Target, a YbaB/EbfC family DNA-binding protein from Micromonosporaceae: MGKLDRYFEDVARIRAEGVSTNGWVTVAREHDGDIEVDIRPGMLRRCDPDQVATEIRTALFAAVADHRRQYRQLRIDYFGSPLGVEPFTPFELEHGGMQEP

Starting binder, a nanobody: QVQLVESGGGLVQAGGSLRLSCAASGFTGRTLMLAWFRRAPGKEREFVAAINDGDGTTYYTDSVKGRFTISRDHAKNTVSLQMNSLRPEDTAVYYCAREVFVYSLSSFGPQIYWGQGTRVTVSA

Folding the sequences together gives this model.
Amino acid sequence: MGKLDRYFEDVARIRAEGVSTNGWVTVAREHDGDIEVDIRPGMLRRCDPDQVATEIRTALFAAVADHRRQYRQLRIDYFGSPLGVEPFTPFELEHGGMQEP
Amino acid sequence: QVQLVESGGGLVQAGGSLRLSCAASGFTGRTLMLAWFRRAPGKEREFVAAINDGDGTTYYTDSVKGRFTISRDHAKNTVSLQMNSLRPEDTAVYYCAREVFVYSLSSFGPQIYWGQGTRVTVSA
Repeated sequence: MGKLDRYFEDVARIRAEGVSTNGWVTVAREHDGDIEVDIRPGMLRRCDPDQVATEIRTALFAAVADHRRQYRQLRIDYFGSPLGVEPFTPFELEHGGMQEP
Repeated sequence: QVQLVESGGGLVQAGGSLRLSCAASGFTGRTLMLAWFRRAPGKEREFVAAINDGDGTTYYTDSVKGRFTISRDHAKNTVSLQMNSLRPEDTAVYYCAREVFVYSLSSFGPQIYWGQGTRVTVSA
């Protein structure tokens, strides 16, 4: 097992990224924790408000899922087990982080 | 508001013992890892001990194995570090750290919180 100070540094520096269902929006959590949102030109002209909302939501969910996958892998690498951290589901984000029963 | 407060630091002679404690308040979410780190004068912060809140597994840096014991009291929401057979090189400010799932969009999940630190001085 590696040094646990490296574990906390590795967790803090996870870069995660999610792309929306139709590719209009990319959400990224950068190595420093900043959240960046990138929108392809033309979305506001070509998508109605419900489509825009769905693109943002699906990009965010994809980014969170990517972060959770990497975080689980770090726990496996350092401890041999994800230690009770489950894969991300949209229920969790919509319900304040609660896991489904 | 989230707080971690360390206590139990002080001055002790080499060979002596101290017990550090870290009380937590204001946390919502699931605690994952609890840890103690230390920073000696002029040096970078380094890992000392950790405990996984789920299964109780403990981890120690080599230089403290057999001398330090980390323990968790869920009822009081504290984590403690029993430090025996102290040496002058254990002199440092000791910080508790807590890894928690914080339920917000800004965190994506795990967040690491740090206390203010408690000073331990071990005299020869």

The site lay mostly on target helices, where Tyr7, Phe8, Val11, Tyr71 and Phe79 formed a largely aromatic surface alongside Arg68 and Arg75. Target Ile35, Leu60, Ala63 and Val64 made a nonpolar patch near Arg29, and a loop contributed Leu83 and Val85. Residues are numbered sequentially along each chain, not by an antibody scheme. All complexes were modeled, so every contact and outcome is a prediction rather than a measurement.

The first mutant had glutamine in place of Leu32, valine in place of Leu105 and phenylalanine in place of Pro110. Leu32 had rested on target Tyr71 and Val85, Leu105 on target Leu60, and Pro110 on target Val11, His67 and Tyr71. It ranked about level with the starting design, which remained the parent, the best design so far. In a shifted pose, Phe110 kept proline's partners, Gln32 only grazed the target and Val105 lost steady contact. Gains and losses may have cancelled.

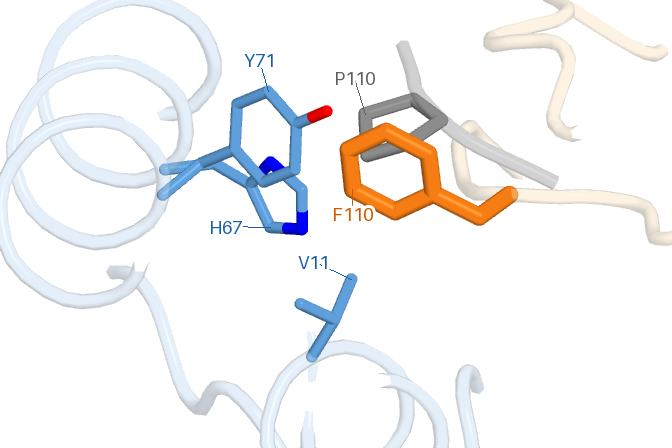
Phenylalanine (orange) in place of Pro110 (gray), with target Val11, His67 and Tyr71 in blue. In every panel, a dashed line is a polar contact in that particular model; the text goes by what most predictions agree on, which may be fewer bonds.

Next came serine in place of Gly54, a CDR2 residue with no steady target contact. This mutant ranked far better and became the parent. Ser54 only brushed target Leu83, too little to explain the gain. Replacing a flexible glycine may have steadied the loop.

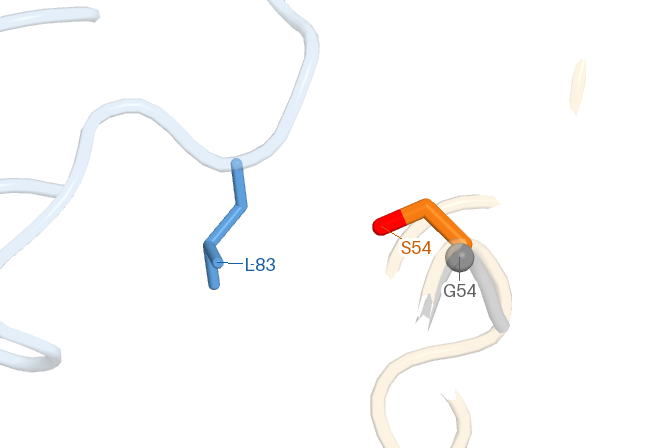
Serine in place of Gly54, beside target Leu83.

CDR3 then received tryptophan in place of Phe101, aspartate in place of Ser106 and leucine in place of Pro110. Phe101 had lain against target Arg68 and Tyr71, Ser106 had grazed target Ile35, and Pro110 had covered target Val11, His67 and Tyr71. The mutant ranked better, and all three substitutions were kept. Trp101 added target His67, Leu110 added a backbone hydrogen bond to target Arg29, and Asp106 stayed peripheral. Binder Asn52 and Ser54 also gained hydrogen bonds. A broader ring and a backbone NH, which proline lacks, could both have helped.

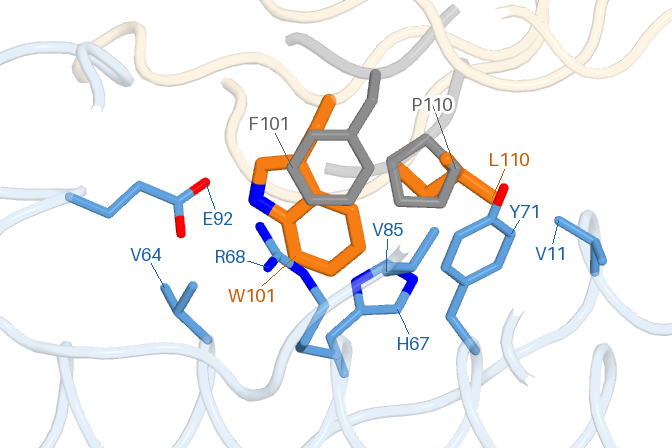
Tryptophan in place of Phe101 and leucine in place of Pro110, with target Val11, His67, Arg68 and Tyr71.

Glycine in place of Glu99 was paired with arginine in place of Tyr103. In CDR3, Glu99 had hydrogen-bonded to target Tyr7 and Tyr71 and formed a salt bridge with target Arg75, while Tyr103 had hydrogen-bonded to target Glu92. The pair ranked far worse and gave no reliable pose. Losing the glutamate's polar network was a plausible cause, though arginine may have contributed.

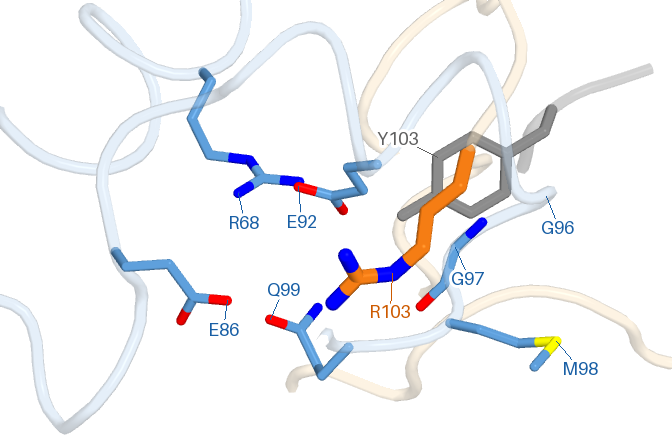
Arginine in place of Tyr103, overlaid on the parent's pose near target Glu92 and Gly97.

Another mutant carried tyrosine in place of Leu32 in CDR1 and phenylalanine in place of Gln111 in CDR3. Leu32 had touched target Tyr71, and Gln111 had hydrogen-bonded to target Arg29. It ranked better and took over as parent. Tyr32 reached both Tyr71 and Val85 of the target, Phe111 lay against target Arg29 and Gly33, and binder Ser107 gained a hydrogen bond to that glycine's backbone. The rings probably covered more surface, but their shares could not be separated.

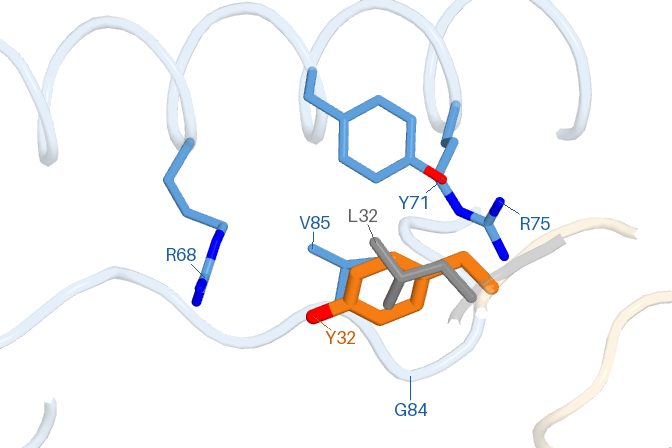
Tyrosine in place of Leu32, with target Tyr71 and Val85.

Aspartate in place of Met33 changed a CDR1 side chain that had nestled against target Phe8 and Phe79. The mutant ranked far worse and could not be placed with confidence. A short, charged group likely suited those rings poorly, since burying a carboxylate strips away its water.

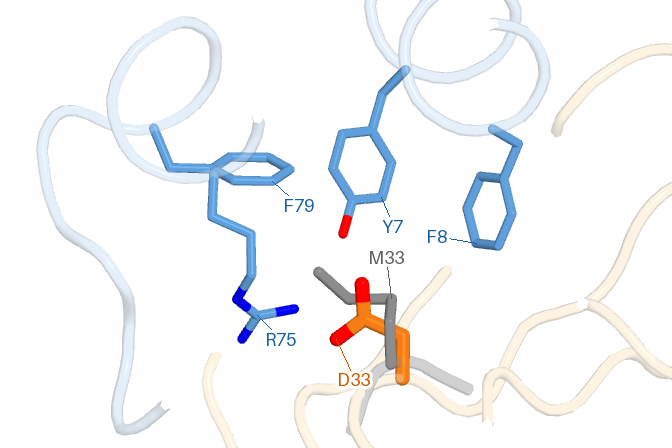
Aspartate in place of Met33, overlaid on the parent's pose near target Phe8 and Phe79.

Aspartate in place of Tyr32 came with phenylalanine in place of Trp101 and proline in place of Leu110. Tyr32 had contacted target Tyr71 and Val85, Trp101 target His67 and Arg68, and Leu110 target Val11, Tyr71 and Arg29. This combination ranked far worse. With no dependable pose, the cause was uncertain, but it undid two earlier substitutions and put charge where a ring had packed.

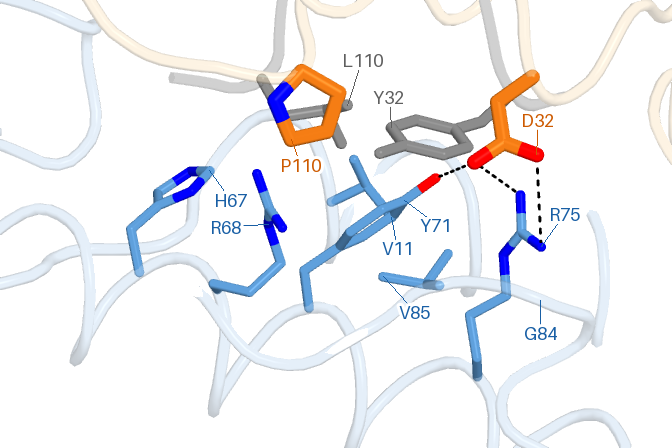
Proline in place of Leu110 and aspartate in place of Tyr32, with target Val11, Tyr71 and Val85.

The next mutant had glycine in place of Tyr59 and aspartate in place of Ser107. Tyr59, in CDR2, had leaned on target Phe79, and Ser107 had bonded to the backbone of target Gly33. It ranked far worse, and its pose was unresolved. Either the missing ring or the exchange of a hydroxyl for a carboxylate could have been responsible.

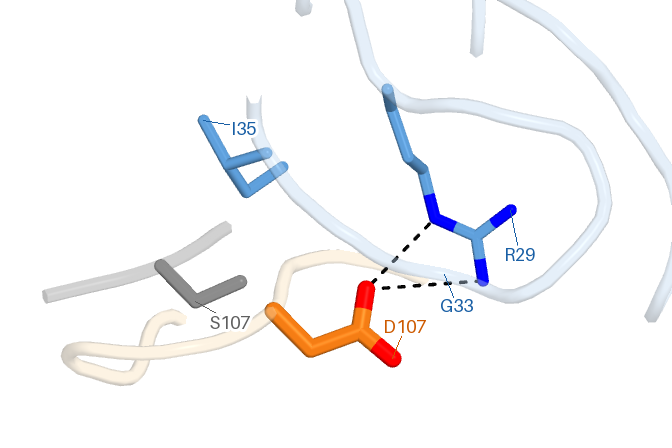
Aspartate in place of Ser107, with target Arg29, Gly33 and Ile35.

Aspartate in place of Met33 was then combined with tryptophan in place of Asp55 and isoleucine in place of Asp106. Met33 had sat against target Phe8 and Phe79, while Asp55 had skimmed target Leu83, and Asp106 target Gly33 and Ile35. The result ranked far worse, with no trustworthy pose. Asp33 had been as damaging alone, so little could be learned about its companions.

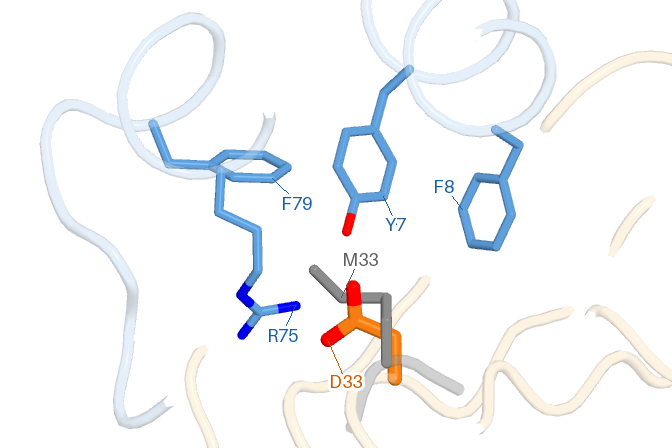
Aspartate in place of Met33, superimposed on the parent's pose with target Tyr7, Phe8, Arg75 and Phe79.

A CDR3 mutant brought arginine in place of Glu99, leucine in place of Trp101 and glutamine in place of Phe108. Glu99 had paired with target Arg75, Trp101 had lain on target His67 and Arg68, and Phe108 had occupied the nonpolar patch around target Ile35 and Leu60. It ranked far worse. No convincing complex emerged, leaving charge repulsion and the loss of either ring as possible causes.

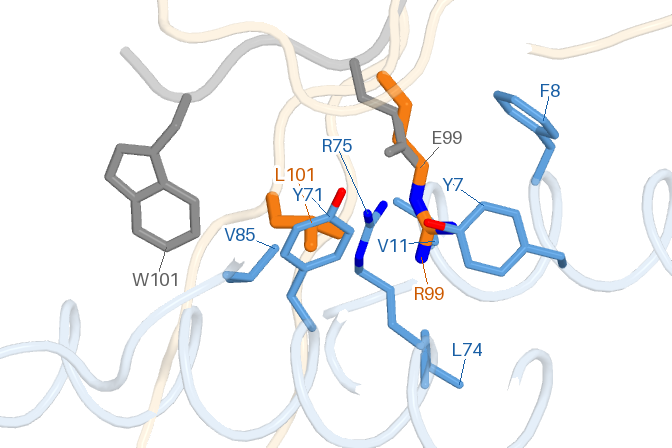
Arginine in place of Glu99 and leucine in place of Trp101, overlaid on the parent's pose near target Tyr7, Tyr71 and Arg75.

Leucine in place of Tyr32, tyrosine in place of Ser107 and lysine in place of Leu110 followed. Tyr32 and Leu110 had both touched target Tyr71, and Ser107 had bonded to target Gly33. The mutant ranked far worse and had no well-defined pose. Crowding at 107 or a charge beside target Val11 may have added to the loss of the ring at 32.

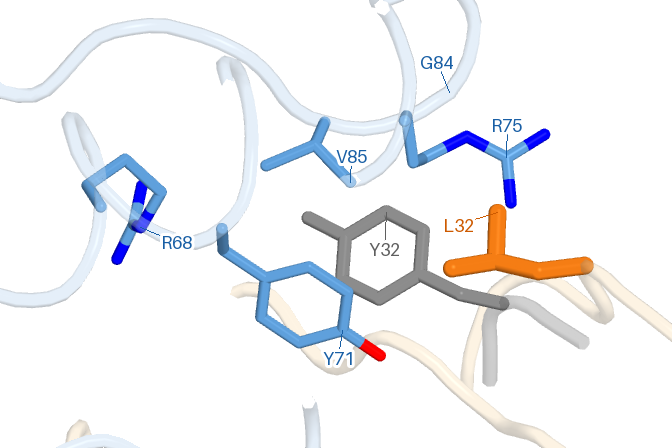
Leucine in place of Tyr32, with target Tyr71 and Val85.

Aspartate in place of Tyr32 was also tried with tryptophan in place of Tyr59 and asparagine in place of Phe108. Tyr32 had met target Tyr71 and Val85, Tyr59 target Phe79, and Phe108 the patch around target Leu60. This set ranked far worse. Its placement was uncertain, but making two aromatic contacts small and polar probably cost packing.

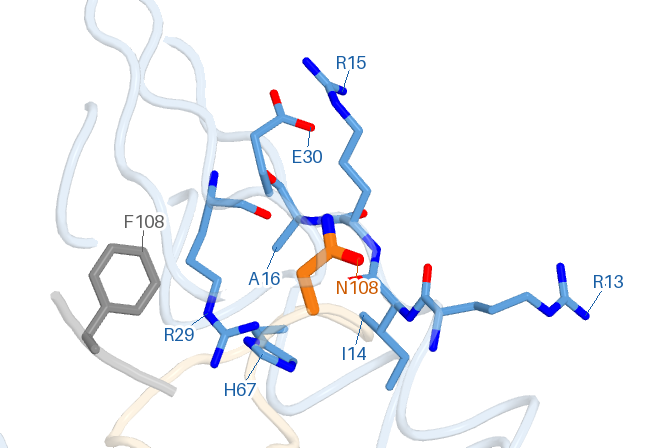
Asparagine in place of Phe108, overlaid on the parent's pose with target Arg29 and His67.

Phenylalanine in place of Trp101 was tested alone, changing the ring that had lain on target His67 and Arg68. It ranked far worse. Phe101 kept target Arg68 but exchanged target His67 for Val64, a modest change for so large a drop. The larger indole apparently fitted this helix better, which suggested it had contributed to the earlier CDR3 gain.

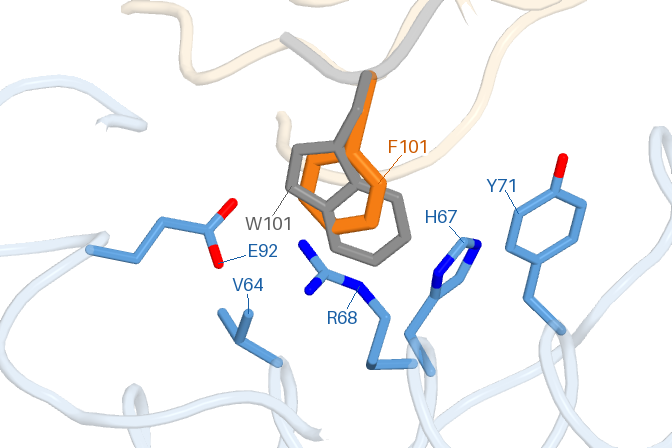
Phenylalanine in place of Trp101, with target Val64, His67 and Arg68.

Asparagine in place of Ser54 altered a residue that had hydrogen-bonded to the backbone of target Leu83. The ranking was essentially unchanged, and the parent kept serine. Asn54 made the same bond, so another small polar side chain seemed to serve equally well.

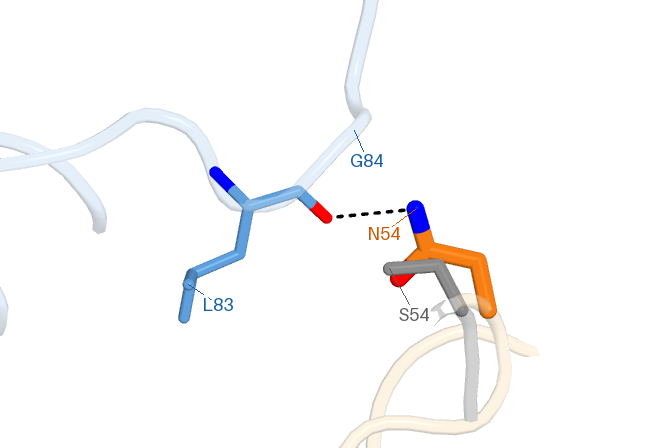
Asparagine in place of Ser54, with target Leu83 and Gly84.

Leucine in place of Tyr32, aspartate in place of Met33 and proline in place of Leu110 came together. Tyr32 had covered target Tyr71 and Val85, Met33 target Phe8 and Phe79, and Leu110 target Val11 and Tyr71. The mutant ranked far worse. In a shifted pose, Leu32 made only glancing contact, and Pro110 lost target Val11 and the backbone bond to target Arg29. Asp33 formed a salt bridge with target Arg75, which evidently did not make up for the losses.

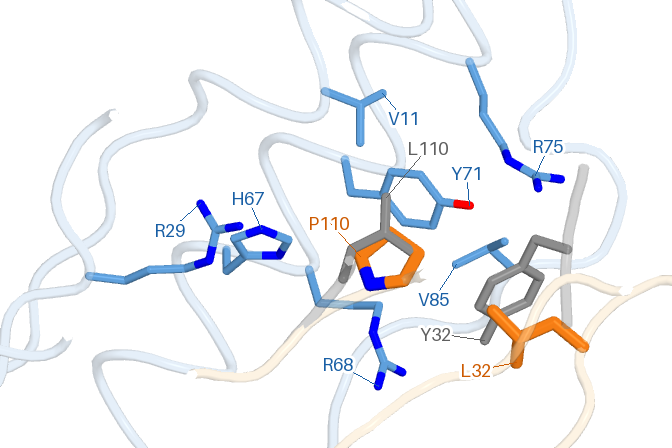
Proline in place of Leu110 and leucine in place of Tyr32, with target Val11, Arg29, Tyr71 and Val85.

Phenylalanine in place of Leu110 enlarged a side chain that had rested on target Val11 and Tyr71. This mutant ranked worse. Phe110 kept target Tyr71 and made backbone hydrogen bonds to target Arg29 and His67, but no longer packed against target Val11. Leucine's branched shape may have mattered more than an extra bond.

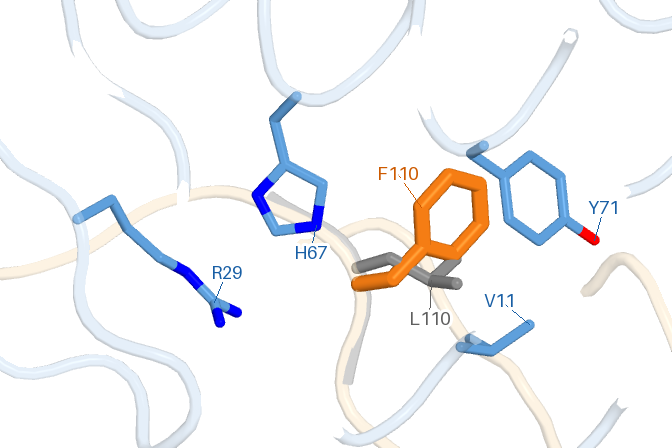
Phenylalanine in place of Leu110, with target Val11, Arg29, His67 and Tyr71.

Aspartate in place of Asn52 was paired with threonine in place of Phe108. Asn52 had bonded to target Arg75 and touched target Leu83, while Phe108 had contacted target Arg29, Ile35, Leu60, Ala63 and Val64. The pair ranked far worse. The binder adopted a different pose, with Asp52 salt-bridged to target Arg68 and Thr108 lacking any steady partner. Removing an aromatic anchor may have released CDR3, although neither substitution was tested alone.

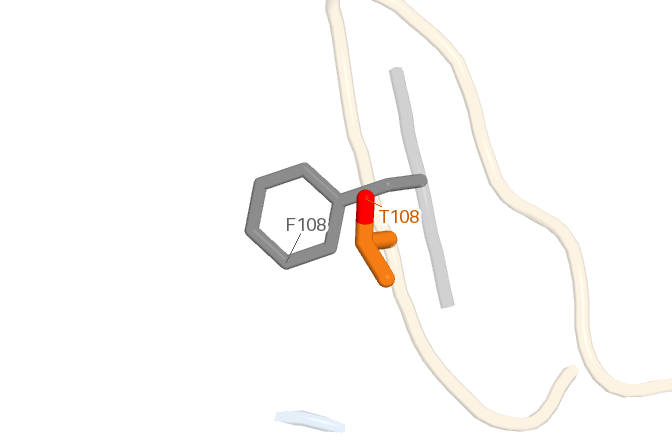
Threonine in place of Phe108, with the parent overlaid on the mutant's pose and no target residue near enough to draw.

Threonine in place of Ser54 added a methyl group to the residue bonded to the backbone of target Leu83. It ranked about the same, and serine stayed. Thr54 only brushed target Leu83 and Gly84, so that hydrogen bond appeared dispensable. The similar showing of serine, asparagine and threonine fitted the idea that replacing glycine had steadied the loop.

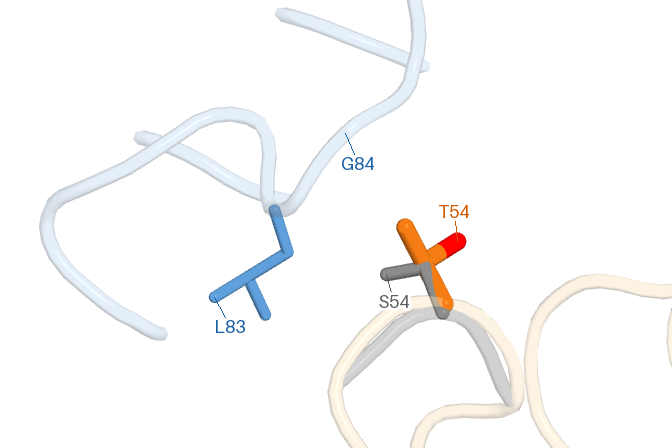
Threonine in place of Ser54, with target Leu83 and Gly84.

The best design overall carried Tyr32, Ser54, Trp101, Asp106, Leu110 and Phe111. It ranked far better than the start, and its interface was predicted with confidence.

Final sequence: QVQLVESGGGLVQAGGSLRLSCAASGFTGRTYMLAWFRRAPGKEREFVAAINDSDGTTYYTDSVKGRFTISRDHAKNTVSLQMNSLRPEDTAVYYCAREVWVYSLDSFGLFIYWGQGTRVTVSA

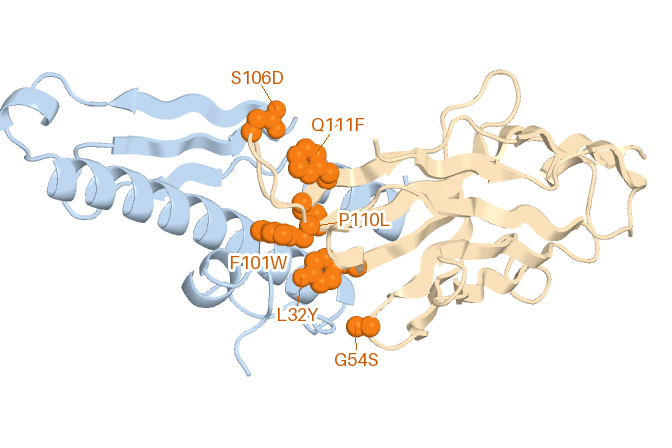
The whole final complex, with the target pale blue, the binder pale orange and the side chains that differ from the start as orange spheres.

The predictions favored a binder that covered the target's helices with nonpolar side chains while meeting their polar groups. Single substitutions gave the clearest evidence: methionine over aspartate at 33 against target Phe8 and Phe79, tryptophan over phenylalanine at 101 against target His67 and Arg68, leucine over phenylalanine at 110 against target Val11 and Tyr71, and a small polar residue over glycine at 54.

Combined substitutions gave less direct support for glutamate at 99 beside target Tyr7, Tyr71 and Arg75, phenylalanine at 108 on the patch around target Leu60, and aromatic rings at 32 and 111. Binder Tyr59, Tyr103 and Ser107 also made contacts that seemed worth preserving. The models disfavored mutants that put charge at 32, 33 or 110, returned proline to 110, removed the acid at 99 or made 108 small and polar. New salt bridges did not rescue mutants that had given up nonpolar packing.